The target is the signal recognition particle 19 kDa protein from an unclassified Methanosphaera: MKTIIWPVYINSEHTRGEGRRLSIEESVKDPKVREISQVLRKQKIEHQVEHSKSYPGSWWENSGYIIAERDDMTKIEFLRMIARLVKSSRITDKN

The starting design is a helical minibinder of 79 residues: SDEESVQAVIDLYRESRRRMIEAGRAGDGDRADSIAIEGLAELIRITGAMRDQRLGDRVRAAYEYKFREADDEAERLAQ

The predicted pose of the binder on its target:
Amino acid sequence: MKTIIWPVYINSEHTRGEGRRLSIEESVKDPKVREISQVLRKQKIEHQVEHSKSYPGSWWENSGYIIAERDDMTKIEFLRMIARLVKSSRITDKN
Amino acid sequence: SDEESVQAVIDLYRESRRRMIEAGRAGDGDRADSIAIEGLAELIRITGAMRDQRLGDRVRAAYEYKFREADDEAERLAQ
């Protein structure tokens, strides 16, 4: 079933009032839709990326969002998994 | 006209939010996400057809943010 993933939901650089839904410790600094898509692809999770039209000078208006096929977990559990995988991906890529 | 398009976006959001909150109150967060996805697709269509591209971009950004807030509210209600 389809679920919306907003990058701000897992972004440690934003407050909960700005949209963060995970604790800072669970969150990732400045997650990009490309990173989220990459980890979803590795997990063989069907998804599509929606890129917002650029609007210069506004970080949130350029972030985009992802529509993903979520399985048996809750949306909050799904967000936690994605954040964990993005962190792991960054560590692996540094070598 | 672009004025009619902006009003169409306002109407789209008010109806989408109502349906999303209703779905959340029924415990159906997945239905709320489905409504949001349909609304965002329509938001893109309406704003993409506007003559003033800068106004269209501003309206879309503002209402994408509002859809995010409504989706979050519906999810909290569905728990």

The site on the target combines strand residues, including Ile4, Tyr65 and Ile67, with loops bearing the aromatic Trp6, Tyr55 and Trp60. Among these lie the target's positively charged Arg21, Lys53, Arg70 and Lys75. The binder meets this surface with its second and third helices.

All structures and binding effects here are computed, and none has been tested by experiment. Each variant is compared with its parent, the best design up to that point.

## Variant 1: position 68

We change binder arginine 68 to tryptophan. From helix 3, the arginine lies against target Trp6 and Val8 and hydrogen bonds to the backbone of target Glu18. This binder is predicted to bind far more weakly than the parent, which we keep. It has no reliable modeled position, but a rigid ring probably cannot copy arginine's combination of flexible stem and polar tip.

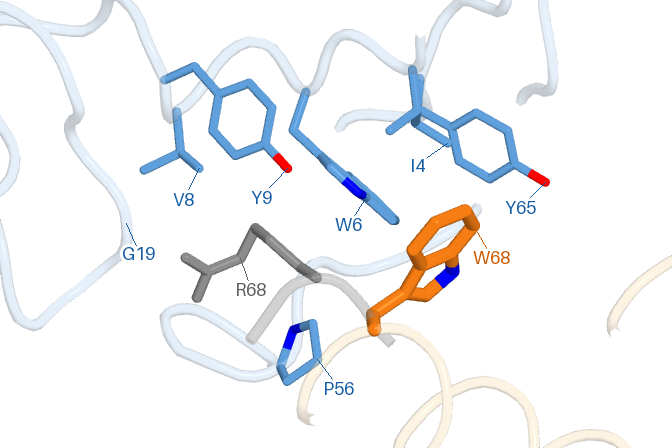
Binder arginine 68 (gray) to tryptophan (orange), with target residues including Trp6, Val8 and Tyr9 in blue. Dashes in these pictures mark polar contacts in a single prediction; the text goes by what most predictions agree on, which may be fewer bonds.

## Variant 2: positions 58 and 68

Here we change binder arginine 58 to glutamate and arginine 68 to leucine. Arg58 rests on target Tyr55, and Arg68 on target Trp6 and Val8. For this variant, predicted binding is worse, so the parent stays.

The binder shifts, and its Leu40 leaves target Trp6 and Tyr65, which Leu68 now touches. Glu58 finds no lasting partner, and leucine cannot supply the hydrogen bond to target Glu18. Either substitution could be responsible.

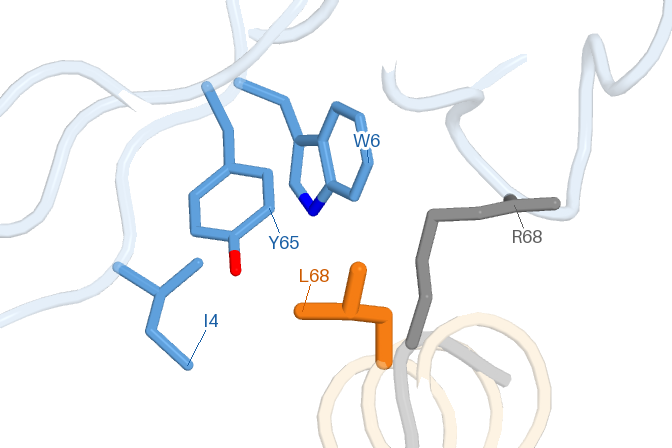
Binder arginine 68 to leucine near target Ile4, Trp6 and Tyr65, with the parent overlaid on the new pose.

## Variant 3: positions 40 and 68

Binder leucine 40 to alanine is paired with arginine 68 to histidine. Both old residues touch target Trp6, and Leu40, on helix 2, also meets target Tyr65. The pair is expected to make a much looser binder and is dropped. No dependable arrangement emerges. Shortening both side chains may uncover target Trp6, though their effects cannot be separated.

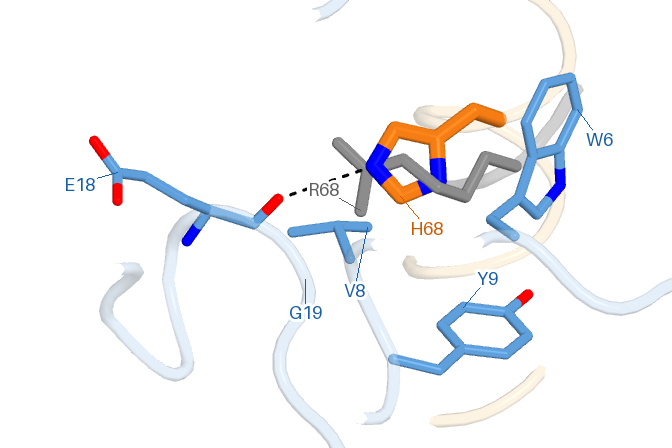
Binder arginine 68 to histidine, beside target Trp6, Val8 and Glu18.

## Variant 4: positions 60 and 72

On binder helix 3, we change arginine 60 to histidine and aspartate 72 to tryptophan. Arg60 grazes target Lys53, while Asp72 forms a salt bridge with target Arg21. This binder is computed to bind more weakly, and the parent remains.

It docks differently, with His60 against target Trp60 and Trp72 against target His14, Thr15 and Ile24. The new contacts apparently do not make up for the original arrangement.

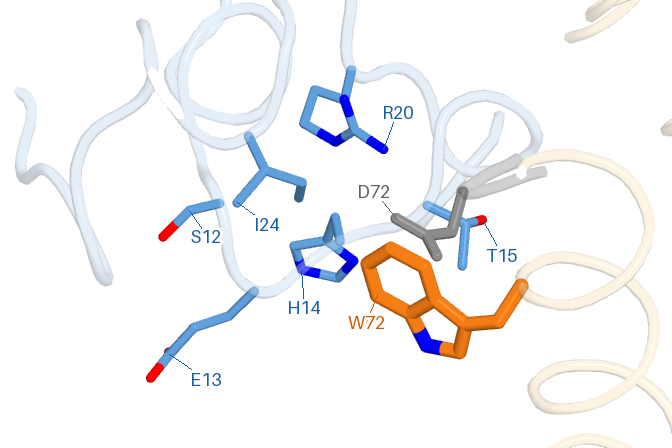
Binder aspartate 72 to tryptophan near target His14, Thr15 and Ile24, with the parent overlaid on the new pose.

## Variant 5: position 72

Binder aspartate 72 to arginine reverses the charge facing target Arg21. The modeled interface binds far worse, so we keep the aspartate. The binder's placement is uncertain, but a likely cause is that an attractive charge pair becomes a repulsive one.

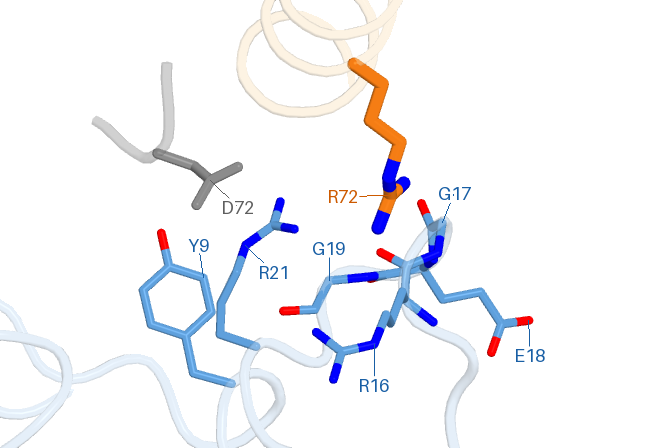
Binder aspartate 72 to arginine, overlaid on the parent's pose near target Tyr9 and Arg21.

## Variant 6: position 33

Binder aspartate 33 to tyrosine replaces a helix 2 residue that forms a salt bridge with target Lys75. The prediction is a far looser binder, and the parent stands. No convincing complex is found. Tyrosine removes the charge and adds bulk, and either might disturb this contact.

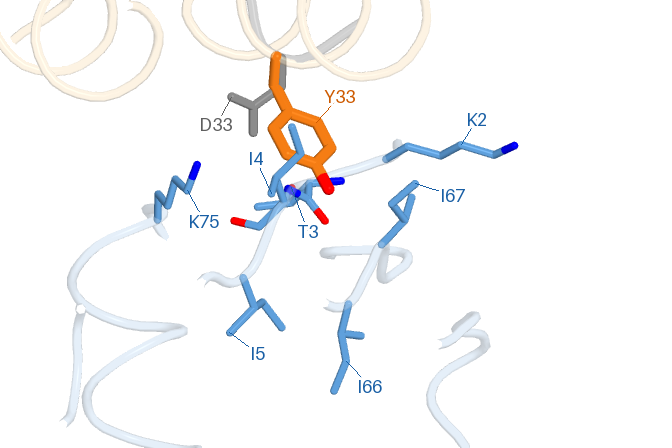
Binder aspartate 33 to tyrosine, overlaid on the parent's pose near target Ile4, Ile67 and Lys75.

## Variant 7: position 30

We change binder aspartate 30 to asparagine. On helix 2, Asp30 touches target Met1 and forms a salt bridge with target Arg70. This binder is predicted to bind more strongly and becomes the parent.

Asn30 keeps both partners, with a hydrogen bond replacing the salt bridge. Such similar contacts do not explain the gain.

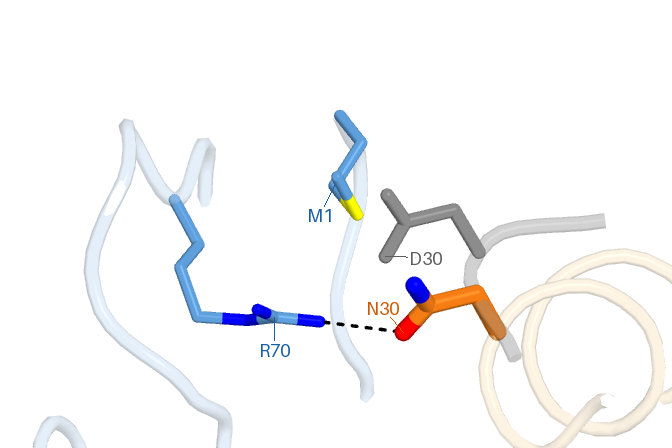
Binder aspartate 30 to asparagine, with target Met1 and Arg70.

## Variant 8: position 62

Binder alanine 62 to glutamate lengthens a helix 3 residue that has no consistent contact with the target. For this variant, the interface is predicted to bind better, and Glu62 is carried forward with Asn30.

Glu62 reaches target Trp60, suggesting that the longer side chain covers aromatic surface beyond alanine's reach. Elsewhere, binder Arg60 settles against target Lys53, while binder Asp71 loses its salt bridge to target Lys75.

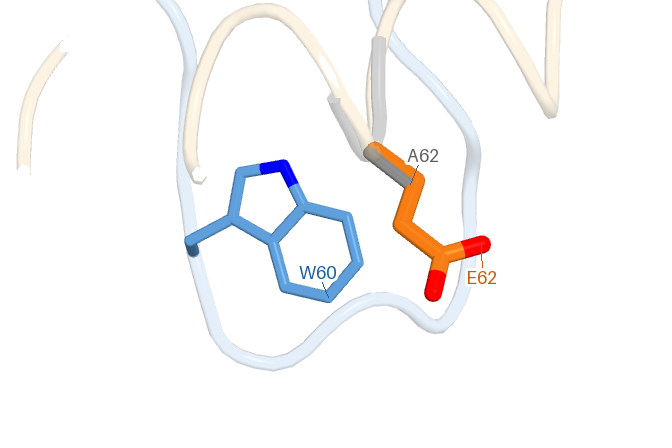
Binder alanine 62 to glutamate, with target Trp60.

## Variant 9: position 60

Next is binder arginine 60 to glutamate. In this parent, Arg60 lies along target Lys53 and hydrogen bonds to the backbone of target His51. The substitution is expected to loosen binding greatly, and the parent is retained.

The variant cannot be placed reliably. Glutamate cannot donate that hydrogen bond, yet its charge should suit a nearby lysine, so local chemistry does not readily explain so large a loss.

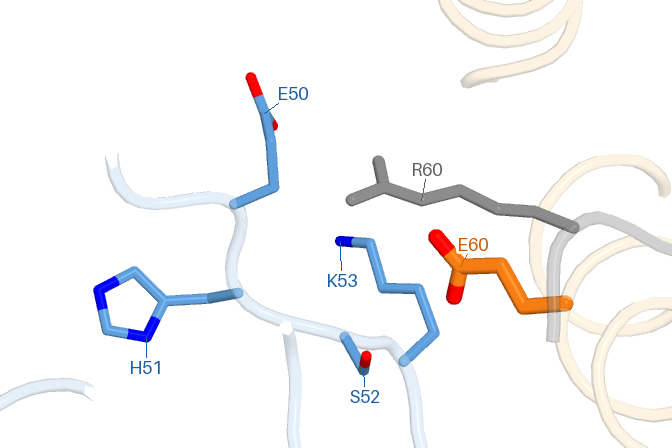
Binder arginine 60 to glutamate, overlaid on the parent's pose near target Glu50, His51 and Lys53.

## Variant 10: positions 57 and 64

On binder helix 3, we change aspartate 57 to tyrosine and glutamate 64 to glutamine. Asp57 touches target Lys53. Glu64 hydrogen bonds to target Ser52 and sits against target Trp6, Asn62 and Tyr65. This binder is predicted to bind more weakly and is set aside.

Tyr57 meets target Tyr55, Gln64 only brushes its neighbors, and binder Arg60 loses its contacts. New hydrogen bonds from binder Arg68 and Asp72 seem not to compensate. Removing two acids near a basic surface may be costly, but neither is tested alone.

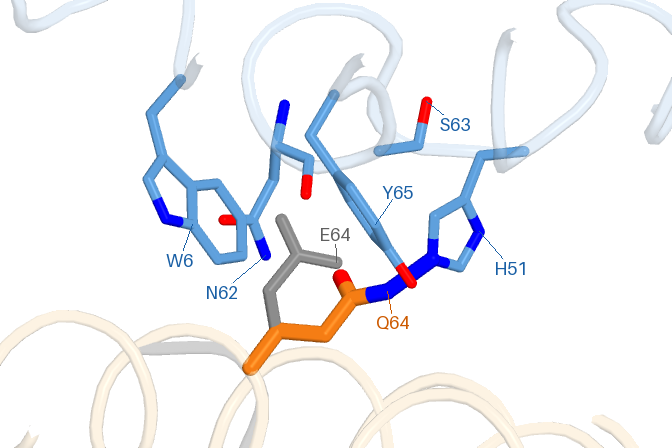
Binder glutamate 64 to glutamine near target Trp6, Asn62 and Tyr65, with the parent overlaid on the new pose.

## Variant 11: position 30

Binder asparagine 30 to aspartate restores the starting residue where Asn30 touches target Met1 and hydrogen bonds to target Arg70. Computed binding is far worse, so Asn30 stays. The modeled complex is too uncertain to interpret, and the size of the loss is unexplained, since aspartate pairs with target Arg70 in the starting design.

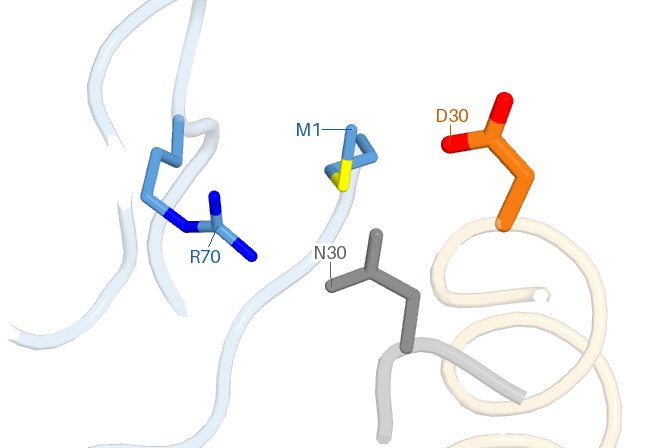
Binder asparagine 30 to aspartate, overlaid on the parent's pose near target Met1 and Arg70.

## Variant 12: position 65

Binder tyrosine 65 to arginine replaces a helix 3 ring that nestles against target Trp59 and Trp60. The result is predicted to be a much looser binder, and we keep the tyrosine.

Arg65 makes no stable contact, and binder Arg60 slips off target Lys53. The two tryptophans probably favor a broad aromatic face over a flexible, charged chain.

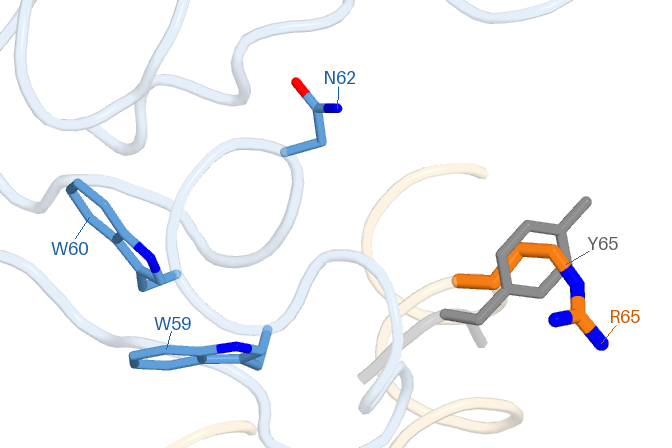
Binder tyrosine 65 to arginine, with target Trp59, Trp60 and Asn62.

## Variant 13: positions 57 and 68

We combine binder aspartate 57 to tyrosine with arginine 68 to phenylalanine. Asp57 contacts target Lys53, and Arg68 contacts target Trp6 and Val8. This binder is expected to bind far more weakly and is not kept.

Its position on the target is unresolved. Every replacement of Arg68 has accompanied a predicted loss, suggesting that its shape and polar tip matter, although only tryptophan is tested alone.

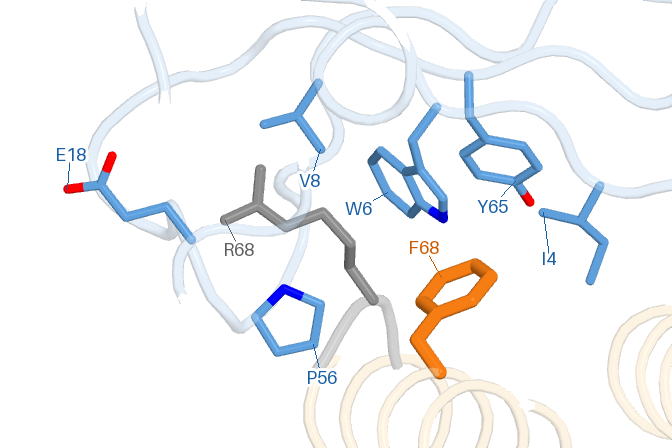
Binder arginine 68 to phenylalanine, with target Trp6, Val8 and Glu18.

## Variant 14: positions 58 and 65

Binder arginine 58 to leucine accompanies tyrosine 65 to glutamate. Arg58 leans on target Tyr55, and binder Tyr65 on target Trp59 and Trp60. The interface is predicted to bind far worse, leaving the parent unchanged.

No trustworthy pose results. Given variant 12, losing the ring is a plausible cause, but Leu58 may contribute.

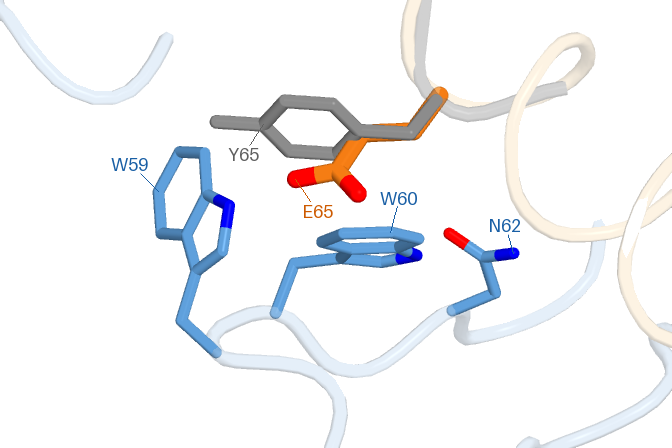
Binder tyrosine 65 to glutamate, overlaid on the parent's pose near target Trp59 and Trp60.

## Variant 15: position 71

Binder aspartate 71 to leucine replaces a helix 3 residue that hydrogen bonds to target Trp6 and Tyr9. The substitution is predicted to make a tighter binder, which becomes the parent.

Leu71 only skims target Ile4, Tyr9 and Lys75, while binder Arg68 regains its hydrogen bond to the backbone of target Glu18. Direct packing explains little. Leucine may help by favoring the helix, or by avoiding the cost of stripping water from a charge.

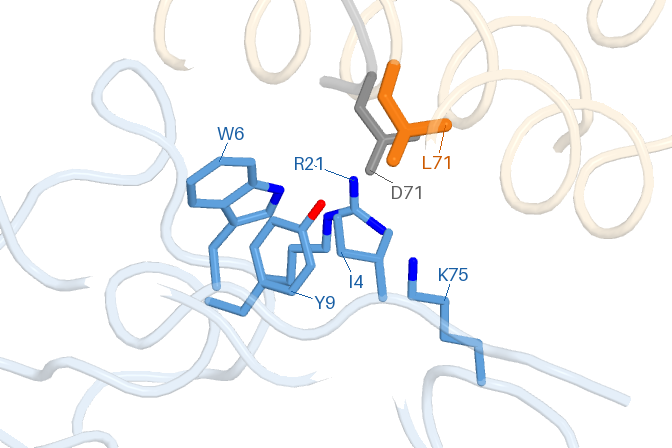
Binder aspartate 71 to leucine, with target Ile4, Trp6, Tyr9 and Lys75.

## Variant 16: position 30

With Leu71 in place, we again change binder asparagine 30 to aspartate, beside target Met1 and Arg70. This binder is predicted to bind about as strongly as the parent, which stays.

Asp30 still touches target Met1 and trades the hydrogen bond with target Arg70 for a salt bridge. The contrast with variant 11 suggests that the effect depends on the surrounding sequence.

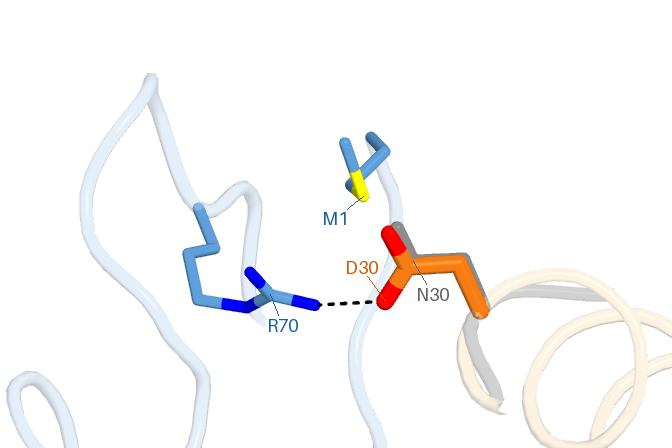
Binder asparagine 30 to aspartate, with target Met1 and Arg70.

## Variant 17: positions 30 and 60

Now binder asparagine 30 to aspartate joins arginine 60 to glutamate. Asn30 contacts target Met1 and Arg70, while Arg60 contacts target His51 and Lys53. For this variant, predicted binding is better, and both substitutions are carried forward.

Asp30 forms a salt bridge with target Arg70, and Glu60 forms one with target Lys53. Binder Ala61 also reaches that lysine, and binder Glu62 gains packing and a hydrogen bond with target Tyr55. Since Asp30 alone makes little difference in this parent, the gain probably comes from Glu60, alone or in concert with it. Variant 9, which lacks Asp30 and Leu71, shows that the benefit is conditional.

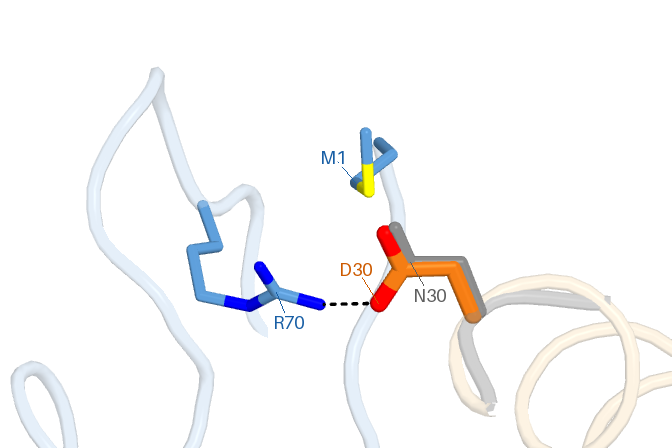
Binder asparagine 30 to aspartate, beside target Met1 and Arg70.

## Variant 18: position 75

Binder glutamate 75 to aspartate shortens a helix 3 side chain that forms salt bridges with target Arg21 and Lys75 and lies against the lysine. The prediction is a far looser binder, so glutamate stays.

Asp75 keeps both bridges but rests against target Arg21 instead. Binder Asp33, Ile37 and Glu60 lose packing with target Lys75, Thr3 and Lys53, respectively. Holding the bridges with a shorter side chain may strain the wider fit.

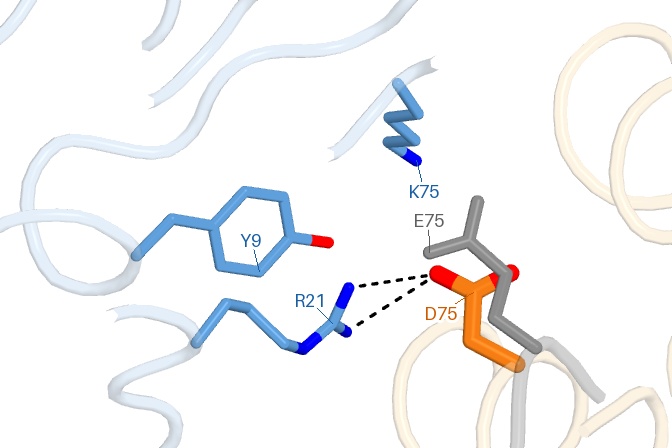
Binder glutamate 75 to aspartate, with target Tyr9, Arg21 and Lys75.

## What the target wants

The best design is variant 17: SDEESVQAVIDLYRESRRRMIEAGRAGDGDRADSIAIEGLAELIRITGAMRDQRLGDRVEAEYEYKFREALDEAERLAQ

It is predicted to bind far better than the start, from which it differs by arginine 60 to glutamate, alanine 62 to glutamate and aspartate 71 to leucine.

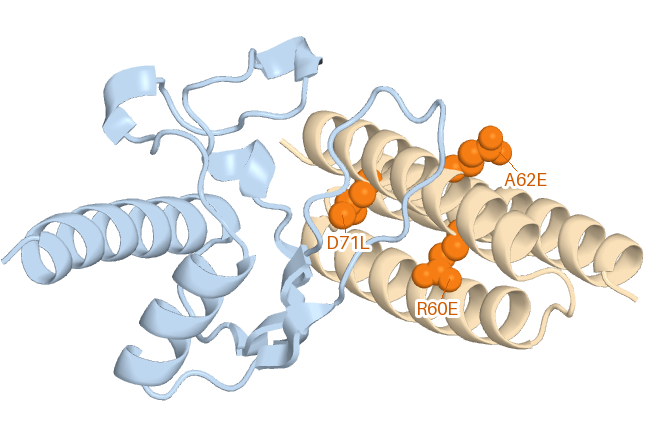
The final complex, with the target pale blue, the binder pale orange and side chains that differ from the start as orange spheres.

The predictions favor a binder that covers the target's nonpolar surface. Binder Ile37 lies on target Ile4 and Ile67, and binder Leu40 on target Trp6 and Tyr65. Binder position 65 favors an aromatic ring against target Trp59 and Trp60, and position 68 favors arginine, spanning target Trp6, Val8 and the Glu18 backbone.

Around these, the favored design sets acids against the target's bases: binder Asp33 with Lys75, Asp72 with Arg21, the longer Glu75 with both, and Glu60 with Lys53. Binder Glu62 reaches target Tyr55 and Trp60, and binder Glu64 hydrogen bonds to target Trp6 and Ser52. At position 71, however, leucine is preferred to aspartate.

The predictions discourage replacing binder Arg68 or Tyr65, putting bulky or positive residues in place of Asp33 or Asp72, and shortening Glu75. Preferences at binder positions 30 and 60 change with the parent, so they are best reassessed whenever other positions change.